Researcher: The target is the bacterial mobilisation domain-containing protein from Aliarcobacter butzleri.

Target sequence: MEKRFKRIMFWVDRETFENLEKQRKLSKVSTTNASYLRNLINTRAKNKDLKLISKRMQLNSEVLLDMYGIATNINQIAHALNRDSFHKFDEEKFYEKTEVLTKEVQEIIIELKTQNSYLKGLL

Starting minibinder: MEDEDEEEDKELKELVKAVAKLVKILEKFIANGKNPEAILMLLEAILMLLEAIKGNDPPRAEIARIIFNRVVRAVGEDEEEEEEEEEE

Predicted structure:
Amino acid sequence: MEKRFKRIMFWVDRETFENLEKQRKLSKVSTTNASYLRNLINTRAKNKDLKLISKRMQLNSEVLLDMYGIATNINQIAHALNRDSFHKFDEEKFYEKTEVLTKEVQEIIIELKTQNSYLKGLL
Amino acid sequence: MEDEDEEEDKELKELVKAVAKLVKILEKFIANGKNPEAILMLLEAILMLLEAIKGNDPPRAEIARIIFNRVVRAVGEDEEEEEEEEEE
Repeated sequence: MEKRFKRIMFWVDRETFENLEKQRKLSKVSTTNASYLRNLINTRAKNKDLKLISKRMQLNSEVLLDMYGIATNINQIAHALNRDSFHKFDEEKFYEKTEVLTKEVQEIIIELKTQNSYLKGLL
Repeated sequence: MEDEDEEEDKELKELVKAVAKLVKILEKFIANGKNPEAILMLLEAILMLLEAIKGNDPPRAEIARIIFNRVVRAVGEDEEEEEEEEEE
């Protein structure tokens, strides 16, 4: 049961109305301009949530940059291990661990990219 | 609440930097071709840090940091013994 408290009425110019209709239709959430405006106002009152989403995307992007560098270094390590830098006795063991490292780094990269794609959609 | 979120973000950045540092140390040990036990320890420490990053788990991150410090100290002590003859 919704409480109705005050009715607000005002005039808008043509440009403002057209922008409102365009944004409402793009949102695909509200069928009326009044409902859309109520959602905008309430979302703005939760401006903290938008800042948190943006901050998380920034963090993920910073980590992604570092993870790309780490992935490059791990490839160099894998190459060095294959070039006979070690006793041949446990080469397979070191190679297996390098493959695990590569897999783990790629999984983190994919997850961060997926998170940022999702977060971008919430903006 | 917001303090907890900022602390988690800081810990994530620290974990990623720790991985980068260990990977560089590992490169040096592989290039020198010495101490395969230290190389295995470094690989395991890096794997534990990556798992902490995937979980974003502060208690797990603290354990990985302790392991990181132990590995770096052990590697440093071996190098100091070899370098004492150089320093005089």

Modeller: All structures and binding changes here are computed predictions, not measurements.

Researcher: What does the first step, G33E in the binder's loop between helices 1 and 2, do?

Modeller: It leaves predicted binding about the same. Glycine has no stable contact with the target, and glutamate only grazes target S85 and F86. The starting design remains the template, the best design so far, on which each substitution is made.

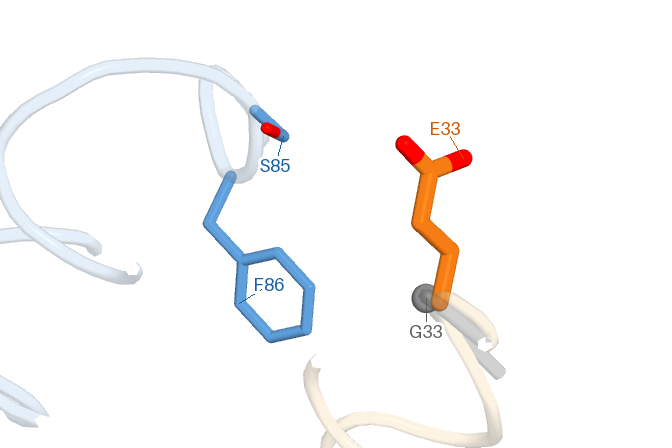
G33E is shown with target S85 and F86, with the old side chain gray, the new one orange and target residues blue. Throughout, dashed lines are the polar contacts of just the one model drawn; the description keeps to bonds found in a majority of the models.

Researcher: And L50N, in helix 2?

Modeller: It is predicted to weaken binding greatly. Leucine rests against target E104, V105 and I108, whereas asparagine meets L101 and hydrogen-bonds to E104. Among other shifts, binder K54 loses its salt bridge to target E104. The hydrogen bond probably cannot repay the lost hydrophobic packing.

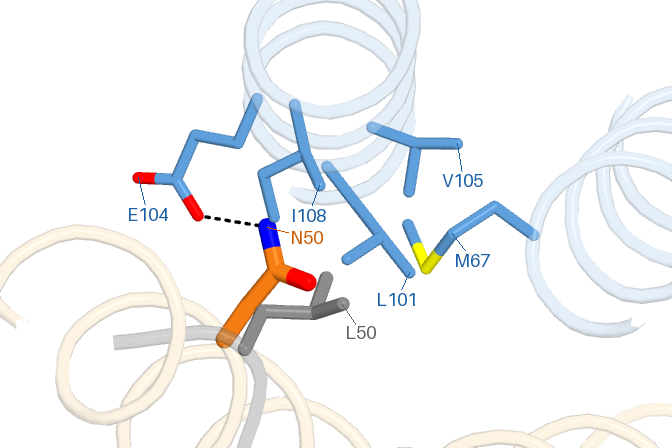
L50N is shown with target M67, L101, E104, V105 and I108.

Researcher: What about E44G, on the same helix?

Modeller: It ranks worse. Glutamate forms a salt bridge with target K97, and glycine offers no lasting contact in its place. Losing that charge pair is the likely cost, and glycine may also loosen the helix.

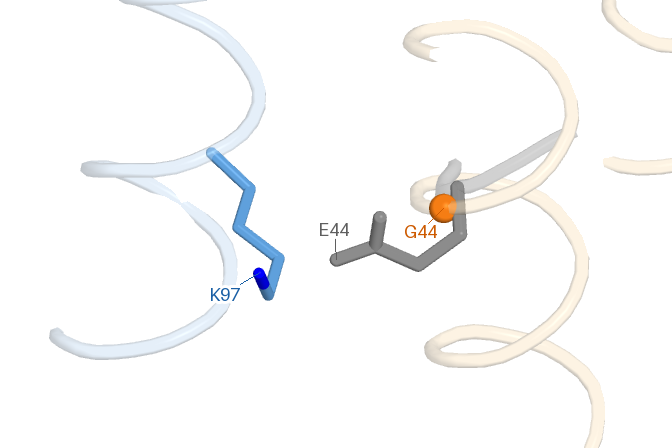
E44G is shown with target K97.

Researcher: And histidine there, E44H?

Modeller: The predicted effect is strongly negative. The bridge to target K97 disappears again, and binder I39 shifts from target F86 to F89. Both results suggest that the negative charge matters, though the contacts don't clearly explain why histidine costs more.

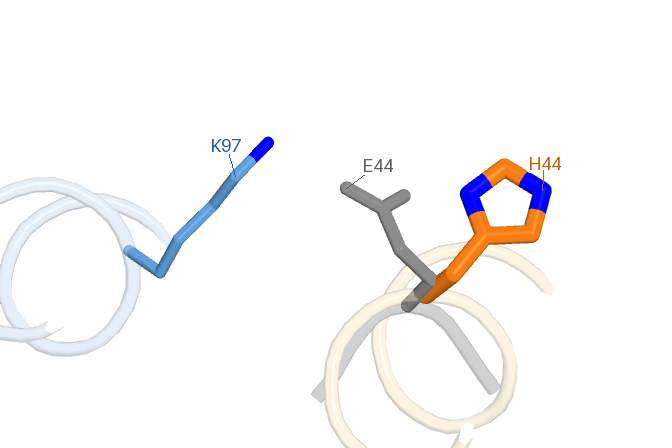
E44H is shown with target K97.

Researcher: How does L12E, in helix 1, fare?

Modeller: It is expected to hurt badly. Leucine lies against target L59 and V63, but with glutamate the binder cannot be placed reliably, so its new contacts are unknown. Burying a charge against that hydrophobic patch is plausibly the problem.

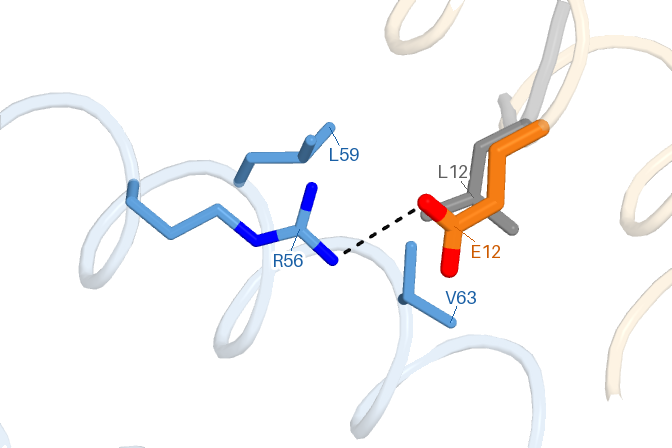
L12E is shown with target R56, L59 and V63.

Researcher: Further along helix 1, what does V23Y do?

Modeller: It ranks far worse. Valine sits against target N73, while the tyrosine variant has no trustworthy bound arrangement. The large ring may not fit the available space.

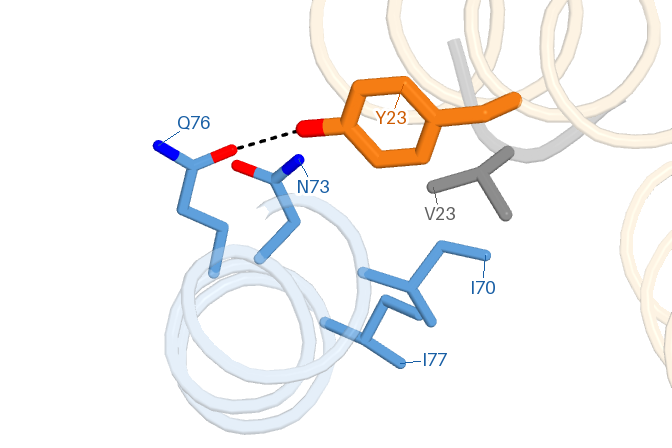
V23Y is shown with target I70, N73, Q76 and I77.

Researcher: And V23S?

Modeller: The predicted effect is neutral. Serine replaces the packing against target N73 with a hydrogen bond, and the backbone of binder A20 also bonds to N73, while some packing elsewhere is lost. This position seems to tolerate polarity better than bulk. The template is still the starting design.

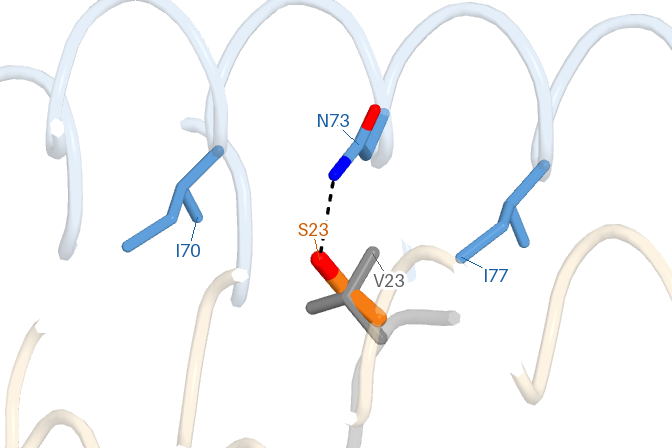
V23S is shown with target I70, N73 and I77.

Researcher: What happens with I30V, near the end of helix 1?

Modeller: It is predicted to strengthen binding, and this variant becomes the template. Isoleucine contacts target I77, A80, L81 and F86, and valine keeps all but I77. A shorter side chain that is still hydrophobic may fit this patch more comfortably, although the contacts alone don't explain the gain.

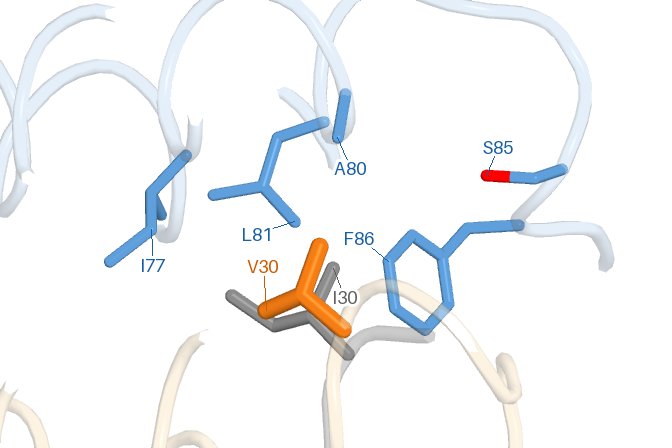
I30V is shown with target I77, A80, L81, S85 and F86.

Researcher: How about its neighbour, F29Y?

Modeller: It ranks level with the new template and is not kept. Neither ring engages the target steadily, which may be why the added hydroxyl matters little. Binder E6 and D9 gain salt bridges to target K55 and R56, with no evident benefit.

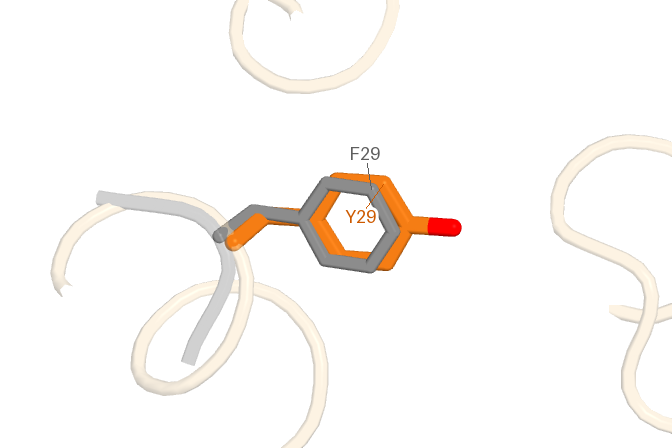
F29Y is shown with no target residue near enough to draw.

Researcher: What does G33E do on this template?

Modeller: Predicted binding again hardly moves. Glycine only brushes target F86, while glutamate leans on it and hydrogen-bonds to target S85. These loop contacts may be too exposed to add much, and glycine stays.

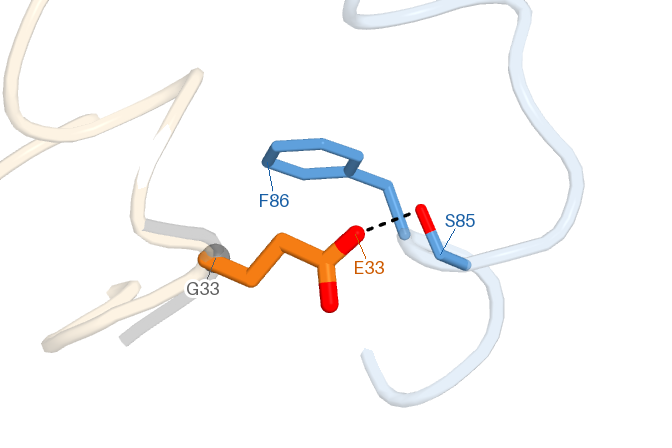
G33E is shown with target S85 and F86.

Researcher: And the charge reversal E6K, early in helix 1?

Modeller: It is expected neither to help nor to hurt, so it is dropped. Both side chains only skim target K55 here. The salt bridge from binder E6 comes and goes between variants, which suggests it contributes little.

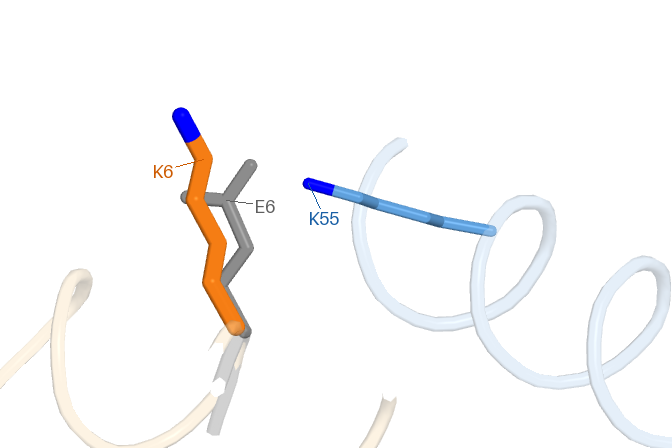
E6K is shown with target K55.

Researcher: Back in helix 2, what about L50V?

Modeller: The predicted effect is negative. In this template leucine contacts target E104 and V105, while valine contacts L101 and E104. Like asparagine, it loses V105, so leucine's reach seems to matter as well as its hydrophobicity.

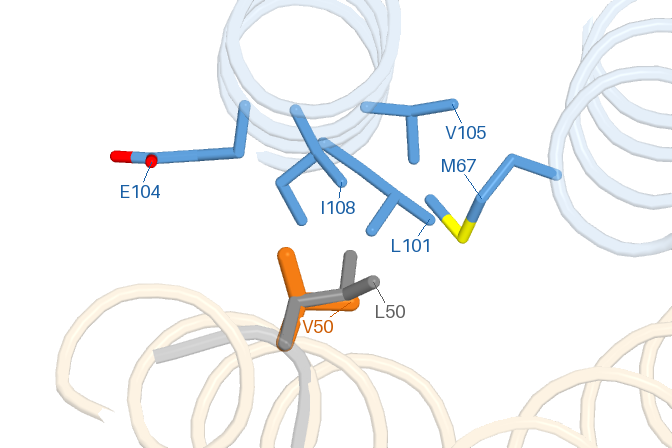
L50V is shown with target M67, L101, E104, V105 and I108.

Researcher: How does K24R, in helix 1, compare?

Modeller: It ranks about the same and is not adopted. Lysine makes only glancing contact with target N73, and arginine makes no consistent contact. The substitution preserves the charge at what looks like a peripheral position.

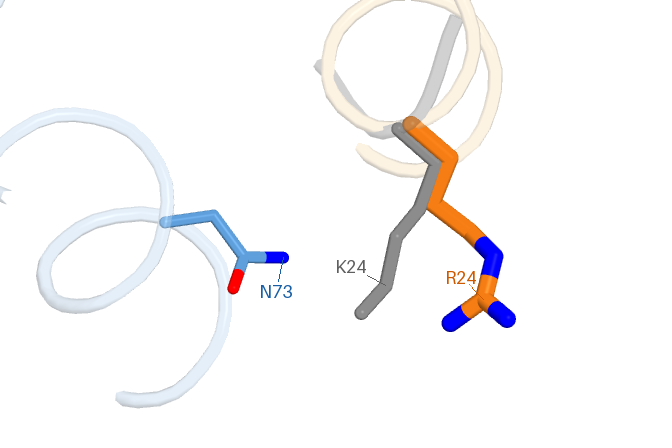
K24R is shown with target N73.

Researcher: What comes of L40E, in helix 2?

Modeller: It is expected to help, and it joins I30V in the template. Leucine lies against target F94 and K97. Glutamate keeps the F94 contact and forms salt bridges with target K93 and K97, so its charge probably suits these lysines while its carbon stem still meets the ring. Packing also shifts elsewhere: binder V23 gains target I74, and binder V30 trades target A80 for I77.

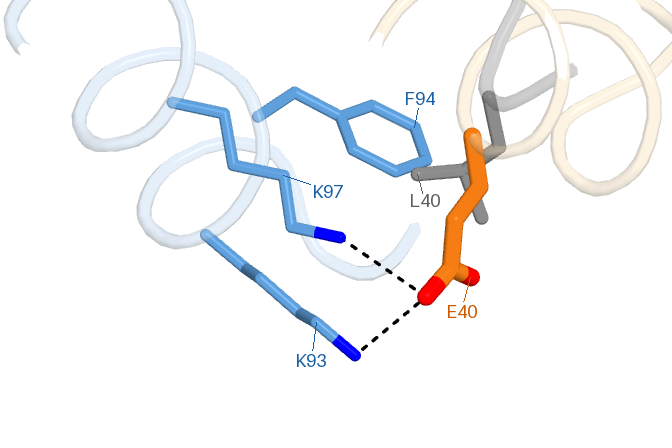
L40E is shown with target K93, F94 and K97.

Researcher: And A20S, in the middle of helix 1?

Modeller: Predicted binding is essentially unchanged, so alanine stays. Both small side chains sit against target I70, suggesting there is room for a hydroxyl. Binder E40 loses its contact with target F94 at no apparent cost.

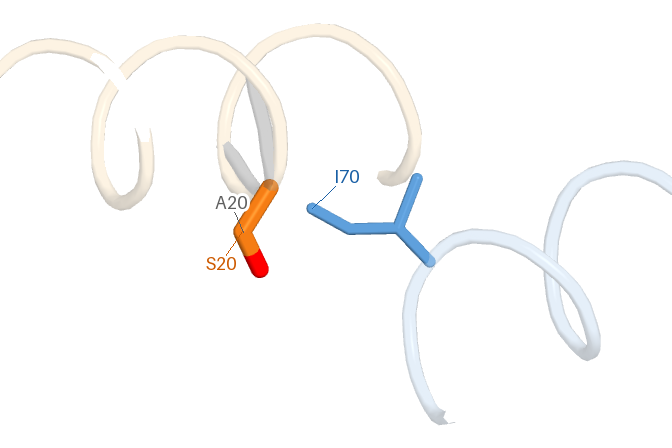
A20S is shown with target I70.

Researcher: What about E88Q, at the binder's C-terminus?

Modeller: This step is predicted to be neutral and is not carried forward. Neither residue holds a contact with the target, so the charge at the tip of this tail probably matters little.

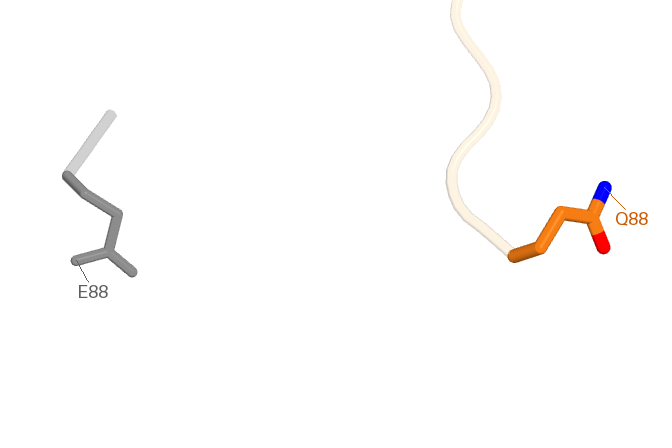
E88Q is shown with the old binder overlaid on the new pose and no target residue near enough to draw.

Researcher: And I53A, in helix 2?

Modeller: It is predicted to weaken binding sharply. Isoleucine nestles against target I108, which alanine scarcely reaches. Binder L12, V30 and L50 also lose their respective contacts with target L59, I77 and L101, so this side chain may help seat the whole binder.

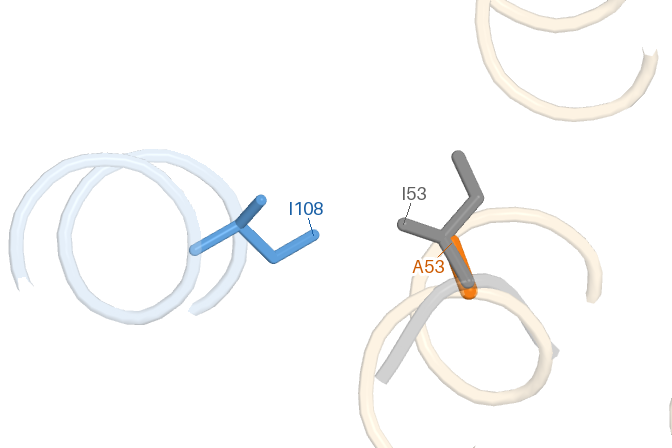
I53A is shown with target I108.

Researcher: Which design is best overall?

Modeller: The one carrying I30V and L40E. It ranks far better than the start, and its interface is predicted with confidence.

Final sequence: MEDEDEEEDKELKELVKAVAKLVKILEKFVANGKNPEAIEMLLEAILMLLEAIKGNDPPRAEIARIIFNRVVRAVGEDEEEEEEEEEE

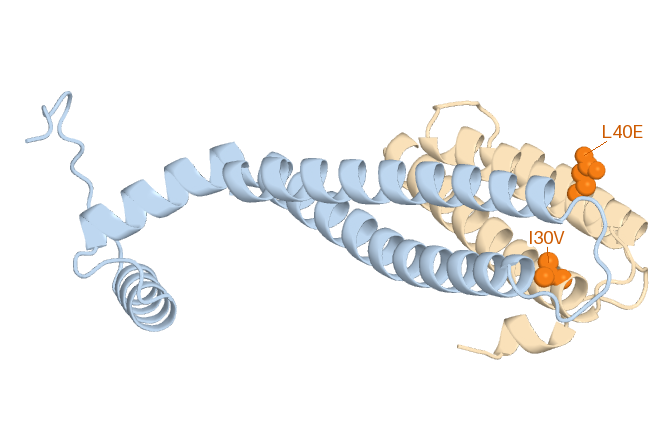
The final complex is shown with the target pale blue, the binder pale orange and the side chains from I30V and L40E as orange spheres.

Researcher: What does this target want from a binder?

Modeller: The predictions favor a pair of helices with a hydrophobic face edged by complementary charges. On binder helix 1, that means leucine at 12 against target L59 and V63, a small residue at 23 by target N73, and valine at 30 against target I77 and L81. On helix 2, they favor large aliphatic side chains: leucine at 50 for target L101 and V105, and isoleucine at 53 for target I108. Glutamates are preferred at binder 40, facing target K93 and K97, and at 44, facing K97. Binder V16, V19, L26, L43, I46 and L47 extend the packing, and binder K13 and K54 pair with target glutamates, but no substitution tests them.

The predictions argue against a negative charge at binder position 12, a bulky ring at 23, loss of the acid at 44, and shorter side chains at 50 or 53. The surroundings seem to decide what a substitution does: leucine to glutamate is expected to help beside the target's lysines and to hurt badly against its hydrophobic patch.